Researcher: A leucine stands out among the acidic side chains of this site on an ASCH domain-containing protein.

The target is: MLIKLEVLEKIKSGEITLQFRRWRRRTVKAGGTLKTKVGVLQIGAITPIRAEDVTDTDARRAGFRDVADFLVWLDTMKQGELDRIEVSYKGE

The starting minibinder, our first template, is: QHHQHEEELRRLLRALRIIARRILLLIMRHLANGHQDDREFRREMRRYIRLGRRIYRRYLRERRQQQ

A model of the two together, with the target as the first chain:
């Protein structure tokens, strides 16, 4: 799971608490961890979700301004199943 | 500032266009499936319509603030 440094810093600060991914195979497991340049991330629940069910709150938790920005971003991706991934900063 | 408002209007219109396309695809899929899963179709349709209405209201609000 590749995450830009800018996003990693926002996860570390608590500004970002969700990630959305469309992938052929999941690269992280629910309840697992991910080592990154800013430290270890805690991976929480991974939930399949439909685009029409994404709320402004969820979009903002993932770093989008609102669901409009989320939809524009999602439209740049191929069709497929969408995962809602809870993330947090664990520390060392 | 005028660039920020113009960009805001453009992004909201793009989101509305995406919603309209998704609604059309949902309708075409429902017709192709012989109206199977009608309850699911109605649920998805209501959610997209609600979402489109919310974004359209933001678009109208943004347009008024330019006057």
């Amino acid at each position: 799971m590749l995450i830009k440094l800018e996003v990693l810093e926002k996860i570390k600060s608590g500004e970002i608490t969700l990630q959305f991914r469309r992938w052929r195979r999941r690269t992280v497991k629910a309840g697992g961890t991910l080592k990154t340049k800013v430290g270890v991330l805690q991976i929480g629940a991974i939930t399949p979700i439909r685009a029409e069910d994404v709320t402004d709150t969820d979009a903002r938790r993932a770093g989008f301004r609102d669901v409009a920005d989320f939809l524009v971003w999602l439209d740049t991706m191929k069709q497929g199943e969408l995962d809602r991934i809870e993330v947090s900063y664990k520390g060392e | 500032q005028h660039h920020q408002h113009e960009e805001e209007l453009r992004r909201l219109l793009r989101a509305l266009r995406i919603i309209a396309r998704r609604i059309l695809l949902l309708i075409m899929r429902h017709l192709a499936n012989g109206h199977q899963d009608d309850r699911e179709f109605r649920r998805e349709m209501r959610r997209y319509i609600r979402l489109g209405r919310r974004i359209y209201r933001r678009y109208l609000r943004e347009r008024r603030q330019q006057q």

Modeller: That is target Leu71, facing the binder's two helices. All structures and binding effects here are inferred by computation, not observed.

Researcher: Evaluate binder Ala15 to Met, Ile18 to Val and Tyr48 to Asp: better, worse or equivalent? Ala15 touches target Ala68, Ile18 meets target Val72 and Asp75, and Tyr48 hydrogen-bonds to target Glu52.

Modeller: A far worse predicted binder, with no reliable placement. The three effects cannot be separated.

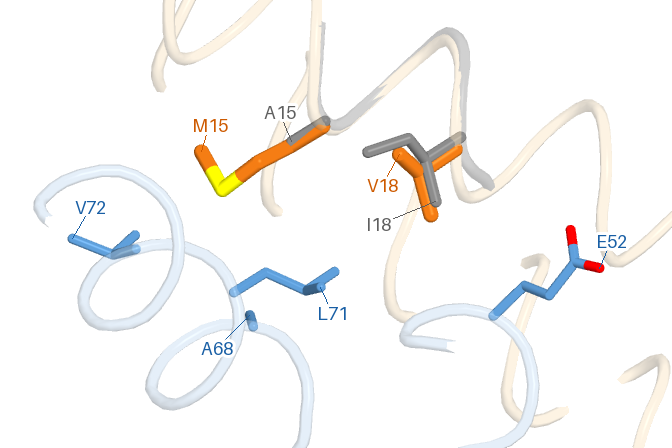
Ile18 to Val and Ala15 to Met, overlaid with old side chains gray and new orange, near target Glu52, Ala68, Leu71 and Val72 in blue. Only one of the repeated predictions is pictured each time, with dashes for its possible hydrogen bonds; only those that persist from model to model count as bonds in the text.

Researcher: Does Arg58 to Tyr cost us anything? This second-helix arginine forms salt bridges with target Asp56 and Asp66.

Modeller: Yes, predicted binding falls sharply, and no convincing complex forms. Those aspartates probably need a positive partner.

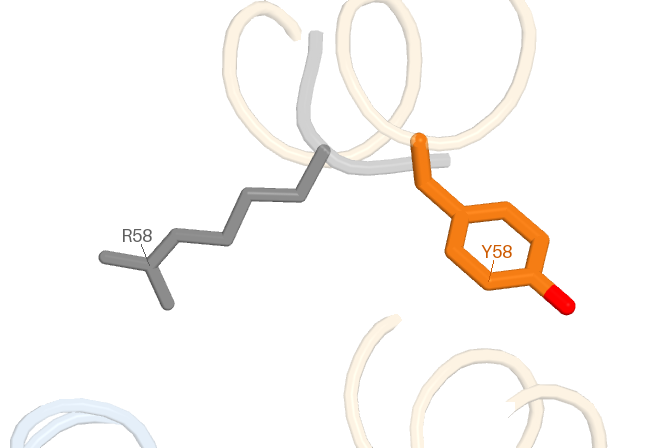
Arg58 to Tyr, with the old binder overlaid on the new pose.

Researcher: Does Arg54 to His, one turn away, disrupt association? Arg54 also pairs with target Asp56.

Modeller: No, modelled association is strongly promoted, and this becomes the template. Histidine hydrogen-bonds to that aspartate and rests against it, suggesting a compact ring fits better than a long charged chain.

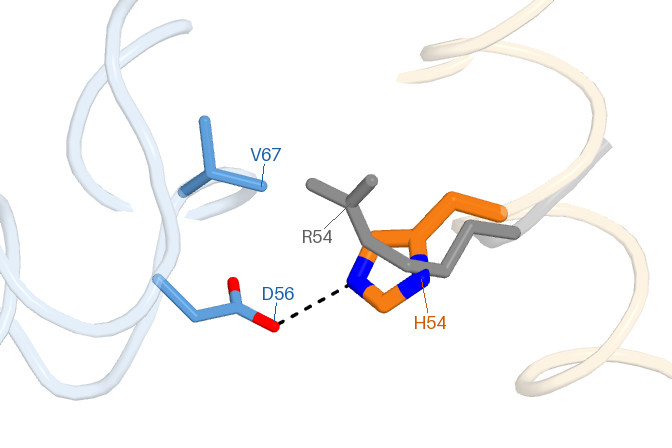
Arg54 to His beside target Asp56 and Val67.

Researcher: Do Glu8 to Asp, Arg11 to Ser and Arg58 to His gain affinity? On the target, Glu8 pairs with Arg65, Arg11 with Asp66 and Asp69, and Arg58 with Asp66.

Modeller: No, they greatly reduce predicted affinity, leaving the placement uncertain. Removing two positive charges from an acidic patch may be responsible.

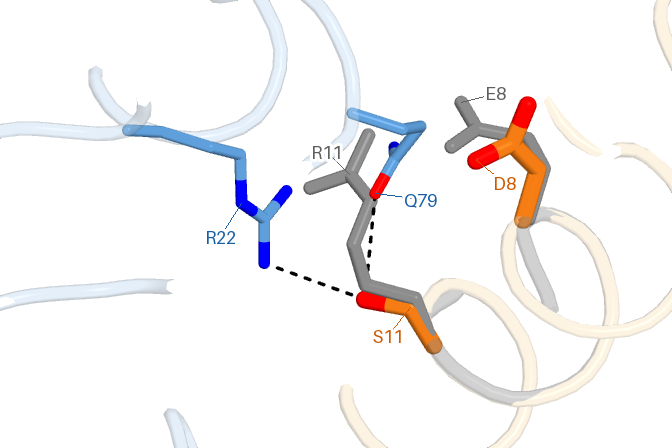
Arg11 to Ser and Glu8 to Asp, overlaid on the new pose near target Arg22 and Gln79.

Researcher: Evaluate Arg22 to Met with Glu44 to Arg. Both face like charges: binder Arg22 near the target's own Arg22, and Glu44 near target Glu52, though it pairs with target Arg50.

Modeller: A better predicted binder, and the new template. Met22 makes no lasting contact, while Arg44 pairs with target Glu52 and lies against Arg50 despite their shared charge. Either change could help by improving charge matching.

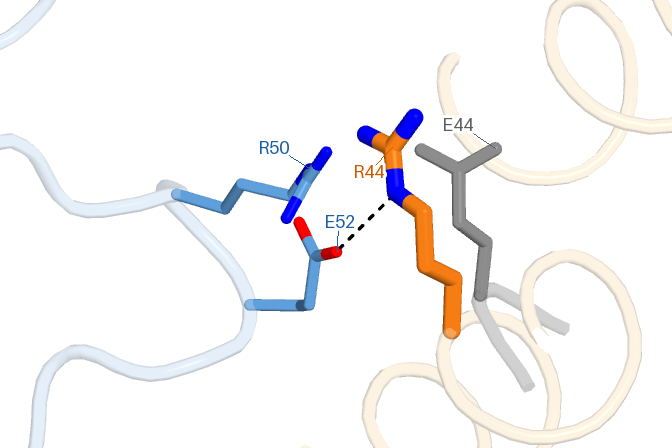
Glu44 to Arg beside target Arg50 and Glu52.

Researcher: Do Asp37 to Gly, Tyr48 to Thr and Arg58 to Lys cost us binding? Loop residue Asp37 has no stable partner, Tyr48 hydrogen-bonds to target Glu52, and Arg58 pairs with target Asp66.

Modeller: No, this mutant gains predicted binding and becomes the template. Lys58 keeps the salt bridge and touches target Asp56, Thr48 grazes target Glu52, and Gly37 stays unengaged. Binder Met22 now meets target Ala51 and Glu52. Repacking may help, but no single change earns the credit.

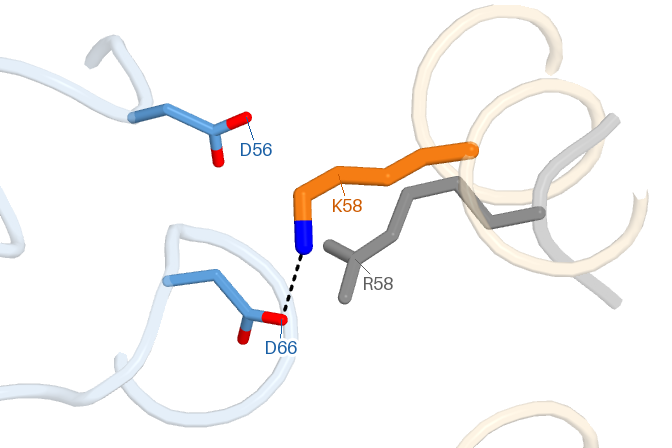
Arg58 to Lys beside target Asp56 and Asp66.

Researcher: Do Ile19 to Gln, Arg44 to Leu and Glu62 to Gln disrupt association? On the target, Ile19 touches Leu71, Arg44 meets Arg50 and Glu52, and Glu62 brushes Arg65.

Modeller: Yes, modelled association is severely disrupted. Neither glutamine holds a contact, and Leu44 retains only target Arg50. Lost hydrophobic packing and charge pairing may both contribute.

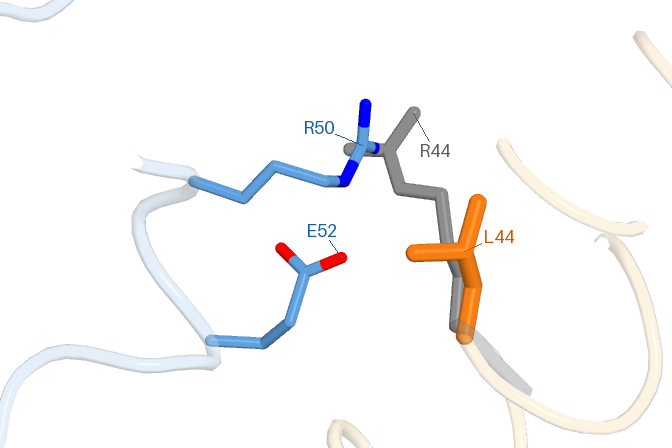
Arg44 to Leu beside target Arg50 and Glu52.

Researcher: Is Arg11 to Pro with His54 to Phe a gain-of-affinity mutant? Arg11 now just sits near target Arg65, while His54 hydrogen-bonds to target Asp56.

Modeller: No, predicted affinity is about unchanged, so the template stays. Pro11 skims target Ala68 and Val72. Phe54 lies against target Asp56 and Val67, hinting that the ring matters more than the hydrogen bond.

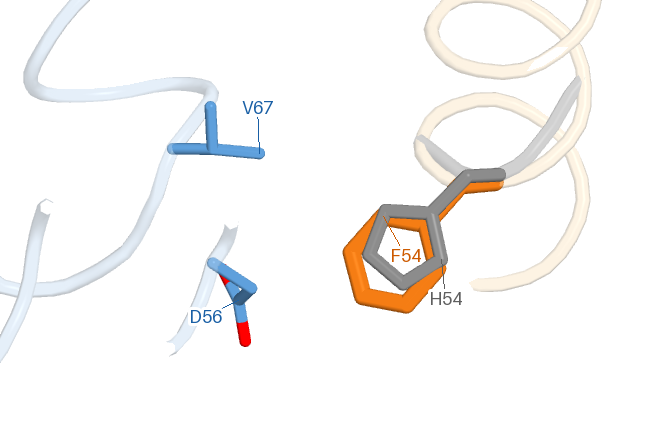
His54 to Phe beside target Asp56 and Val67.

Researcher: Evaluate Arg44 to Asp alone. Arg44 leans on target Arg50 and pairs with target Glu52.

Modeller: A worse predicted binder. Asp44 pairs with target Arg50 but puts negative charge beside Glu52, as the original glutamate does. Complementing that target glutamate seems to matter more.

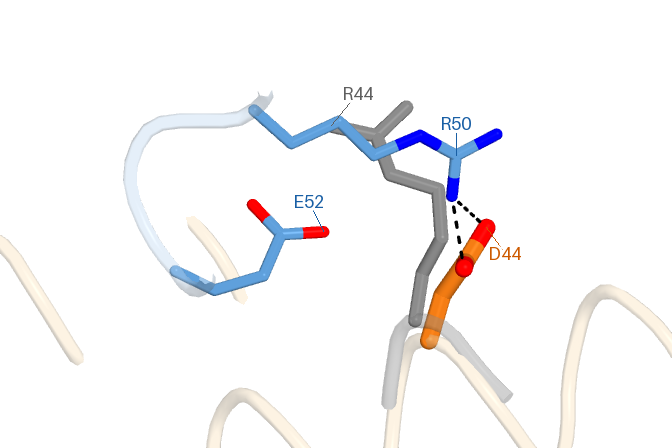
Arg44 to Asp beside target Arg50 and Glu52.

Researcher: Does His3 to Gln cost anything? His3, early in the first helix, has no lasting target contact.

Modeller: No cost; predicted binding holds, and the template stays. Glutamine is equally unengaged, which probably explains it.

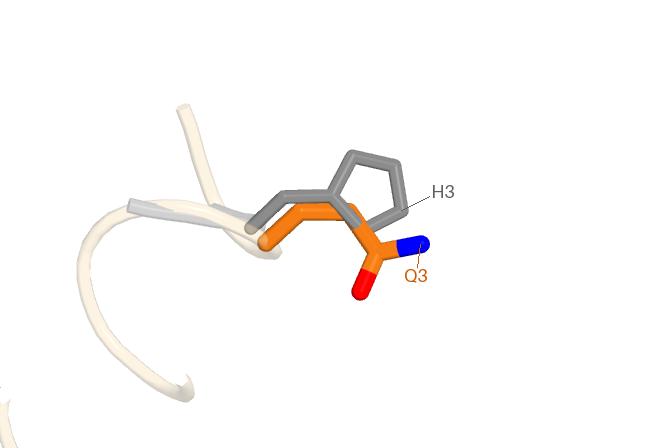
His3 to Gln, with no target residue nearby.

Researcher: Do Ile18 to Tyr and Arg44 to Tyr disrupt association? Ile18 covers target Leu71, Val72 and Asp75, and Arg44 pairs with target Glu52.

Modeller: Yes, modelled association weakens. Tyr18 hydrogen-bonds to target Arg22 and trades target Val72 for Leu74, while Tyr44 touches only target Arg50. Salt bridges lost at binder positions 40 and 44 may outweigh the new contacts.

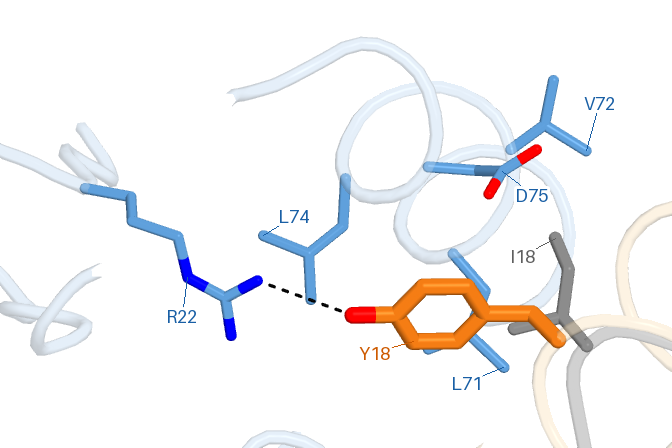
Ile18 to Tyr among target Arg22, Leu71, Val72, Leu74 and Asp75.

Researcher: Do Glu8 to Asp, Arg17 to Pro and His54 to Thr gain affinity? Glu8 pairs with target Arg65, Arg17 has no stable partner, and His54 holds target Asp56.

Modeller: No, they reduce predicted affinity. Asp8 keeps the salt bridge and Pro17 stays unengaged, but Thr54 loses contact. The missing ring may hurt, as may proline within a helix.

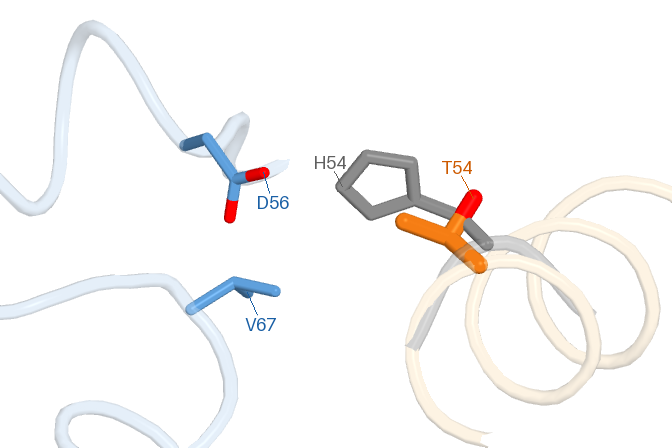
His54 to Thr beside target Asp56 and Val67.

Researcher: Evaluate Glu8 to Gln with Ile19 to Glu. These first-helix residues meet target Arg65 and Leu71, respectively.

Modeller: A far worse predicted binder, without a dependable pose. Plausibly, a charge suits the target leucine poorly, and neutral glutamine forfeits a salt bridge.

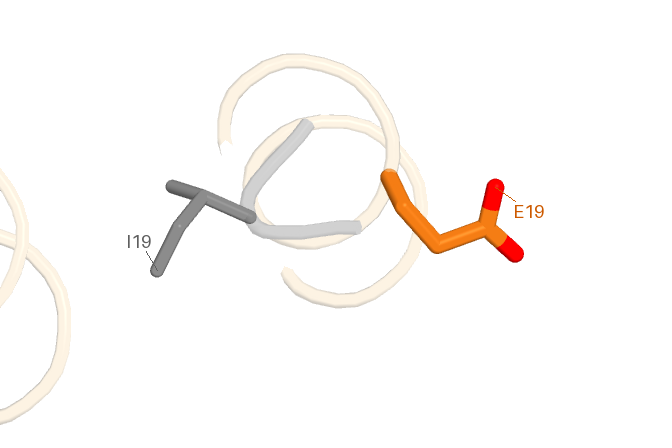
Ile19 to Glu, with the old binder overlaid on the new pose.

Researcher: Do Arg14 to Phe, Thr48 to Asp and Ile55 to Arg cost us binding? On the target, Arg14 touches Val72, Thr48 grazes Glu52, and Ile55 covers Val67 and Ala68.

Modeller: Yes, much predicted binding is lost, and the arrangement is unclear. Arginine on a hydrophobic patch and aspartate near a glutamate are both suspects.

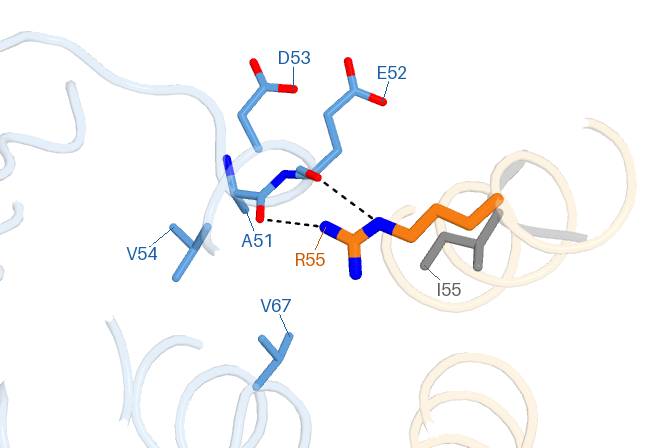
Ile55 to Arg, overlaid on the new pose near target Ala51, Glu52, Asp53, Val54 and Val67.

Researcher: Does Ile18 to Tyr with Met22 to Arg disrupt association? Ile18 contacts target Leu71, Val72 and Asp75, and Met22 rests on target Ala51 and Glu52.

Modeller: Yes, modelled association suffers greatly. Yet Tyr18 meets target Ala51, Leu71, Leu74 and Asp75, and binder Arg22 pairs with target Glu52. These contacts do not explain the drop.

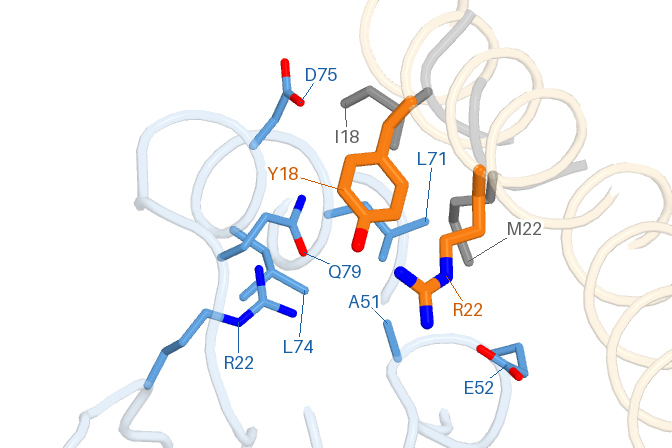
Ile18 to Tyr and Met22 to Arg near target Ala51, Glu52, Leu71, Leu74 and Asp75.

Researcher: Is Arg21 to Asp a gain-of-affinity change? This first-helix arginine pairs with target Asp75.

Modeller: No, predicted affinity is essentially unchanged, and the template stays. Asp21 holds no contact, so that salt bridge appears dispensable.

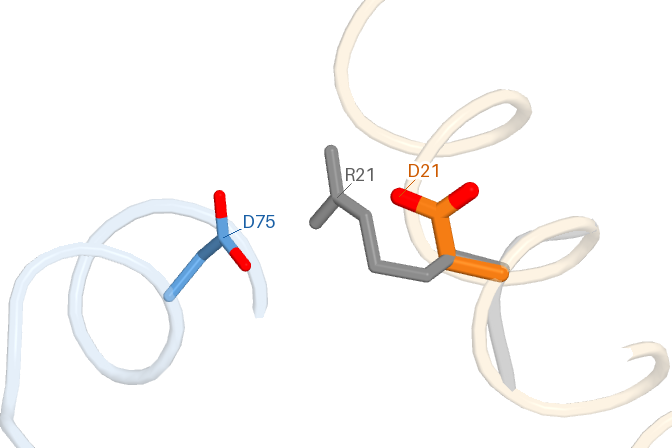
Arg21 to Asp beside target Asp75.

Researcher: Which design comes out best?

Modeller: The one carrying Arg22 to Met, Asp37 to Gly, Glu44 to Arg, Tyr48 to Thr, Arg54 to His and Arg58 to Lys. It has a confidently modelled interface and far better predicted binding than the start.

Its sequence is: QHHQHEEELRRLLRALRIIARMILLLIMRHLANGHQGDREFRRRMRRTIRLGRHIYRKYLRERRQQQ

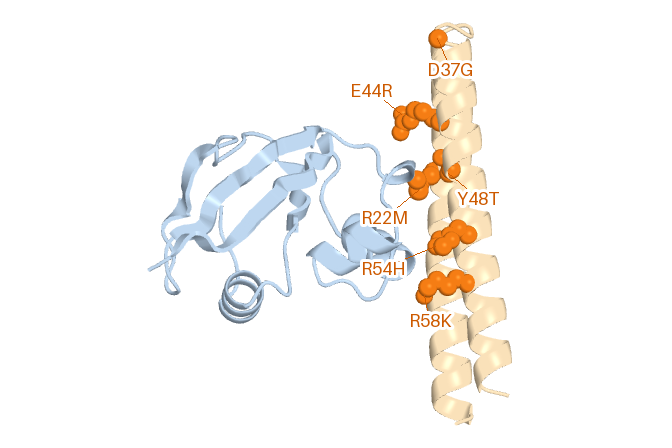
The final complex, with target pale blue, binder pale orange and changed side chains as orange spheres.

Researcher: What does this target want from a binder?

Modeller: The predictions favor a hydrophobic centre, with binder Ala15, Ile18, Ile19, Leu51 and Ile55 covering target Val67, Ala68, Leu71 and Val72, and Met22 beside target Ala51. Around it, they favor arginine at 44 for target Glu52, a positive side chain at 58 for target Asp66, and a ring at 54 against target Asp56. Binder positions 3 and 21 look tolerant.

They argue against an acid at 44 or tyrosine at 58. Polar residues at 19, arginine at 55, aspartate at 48 and tyrosine at 18 also look risky, though that evidence comes only from combined changes.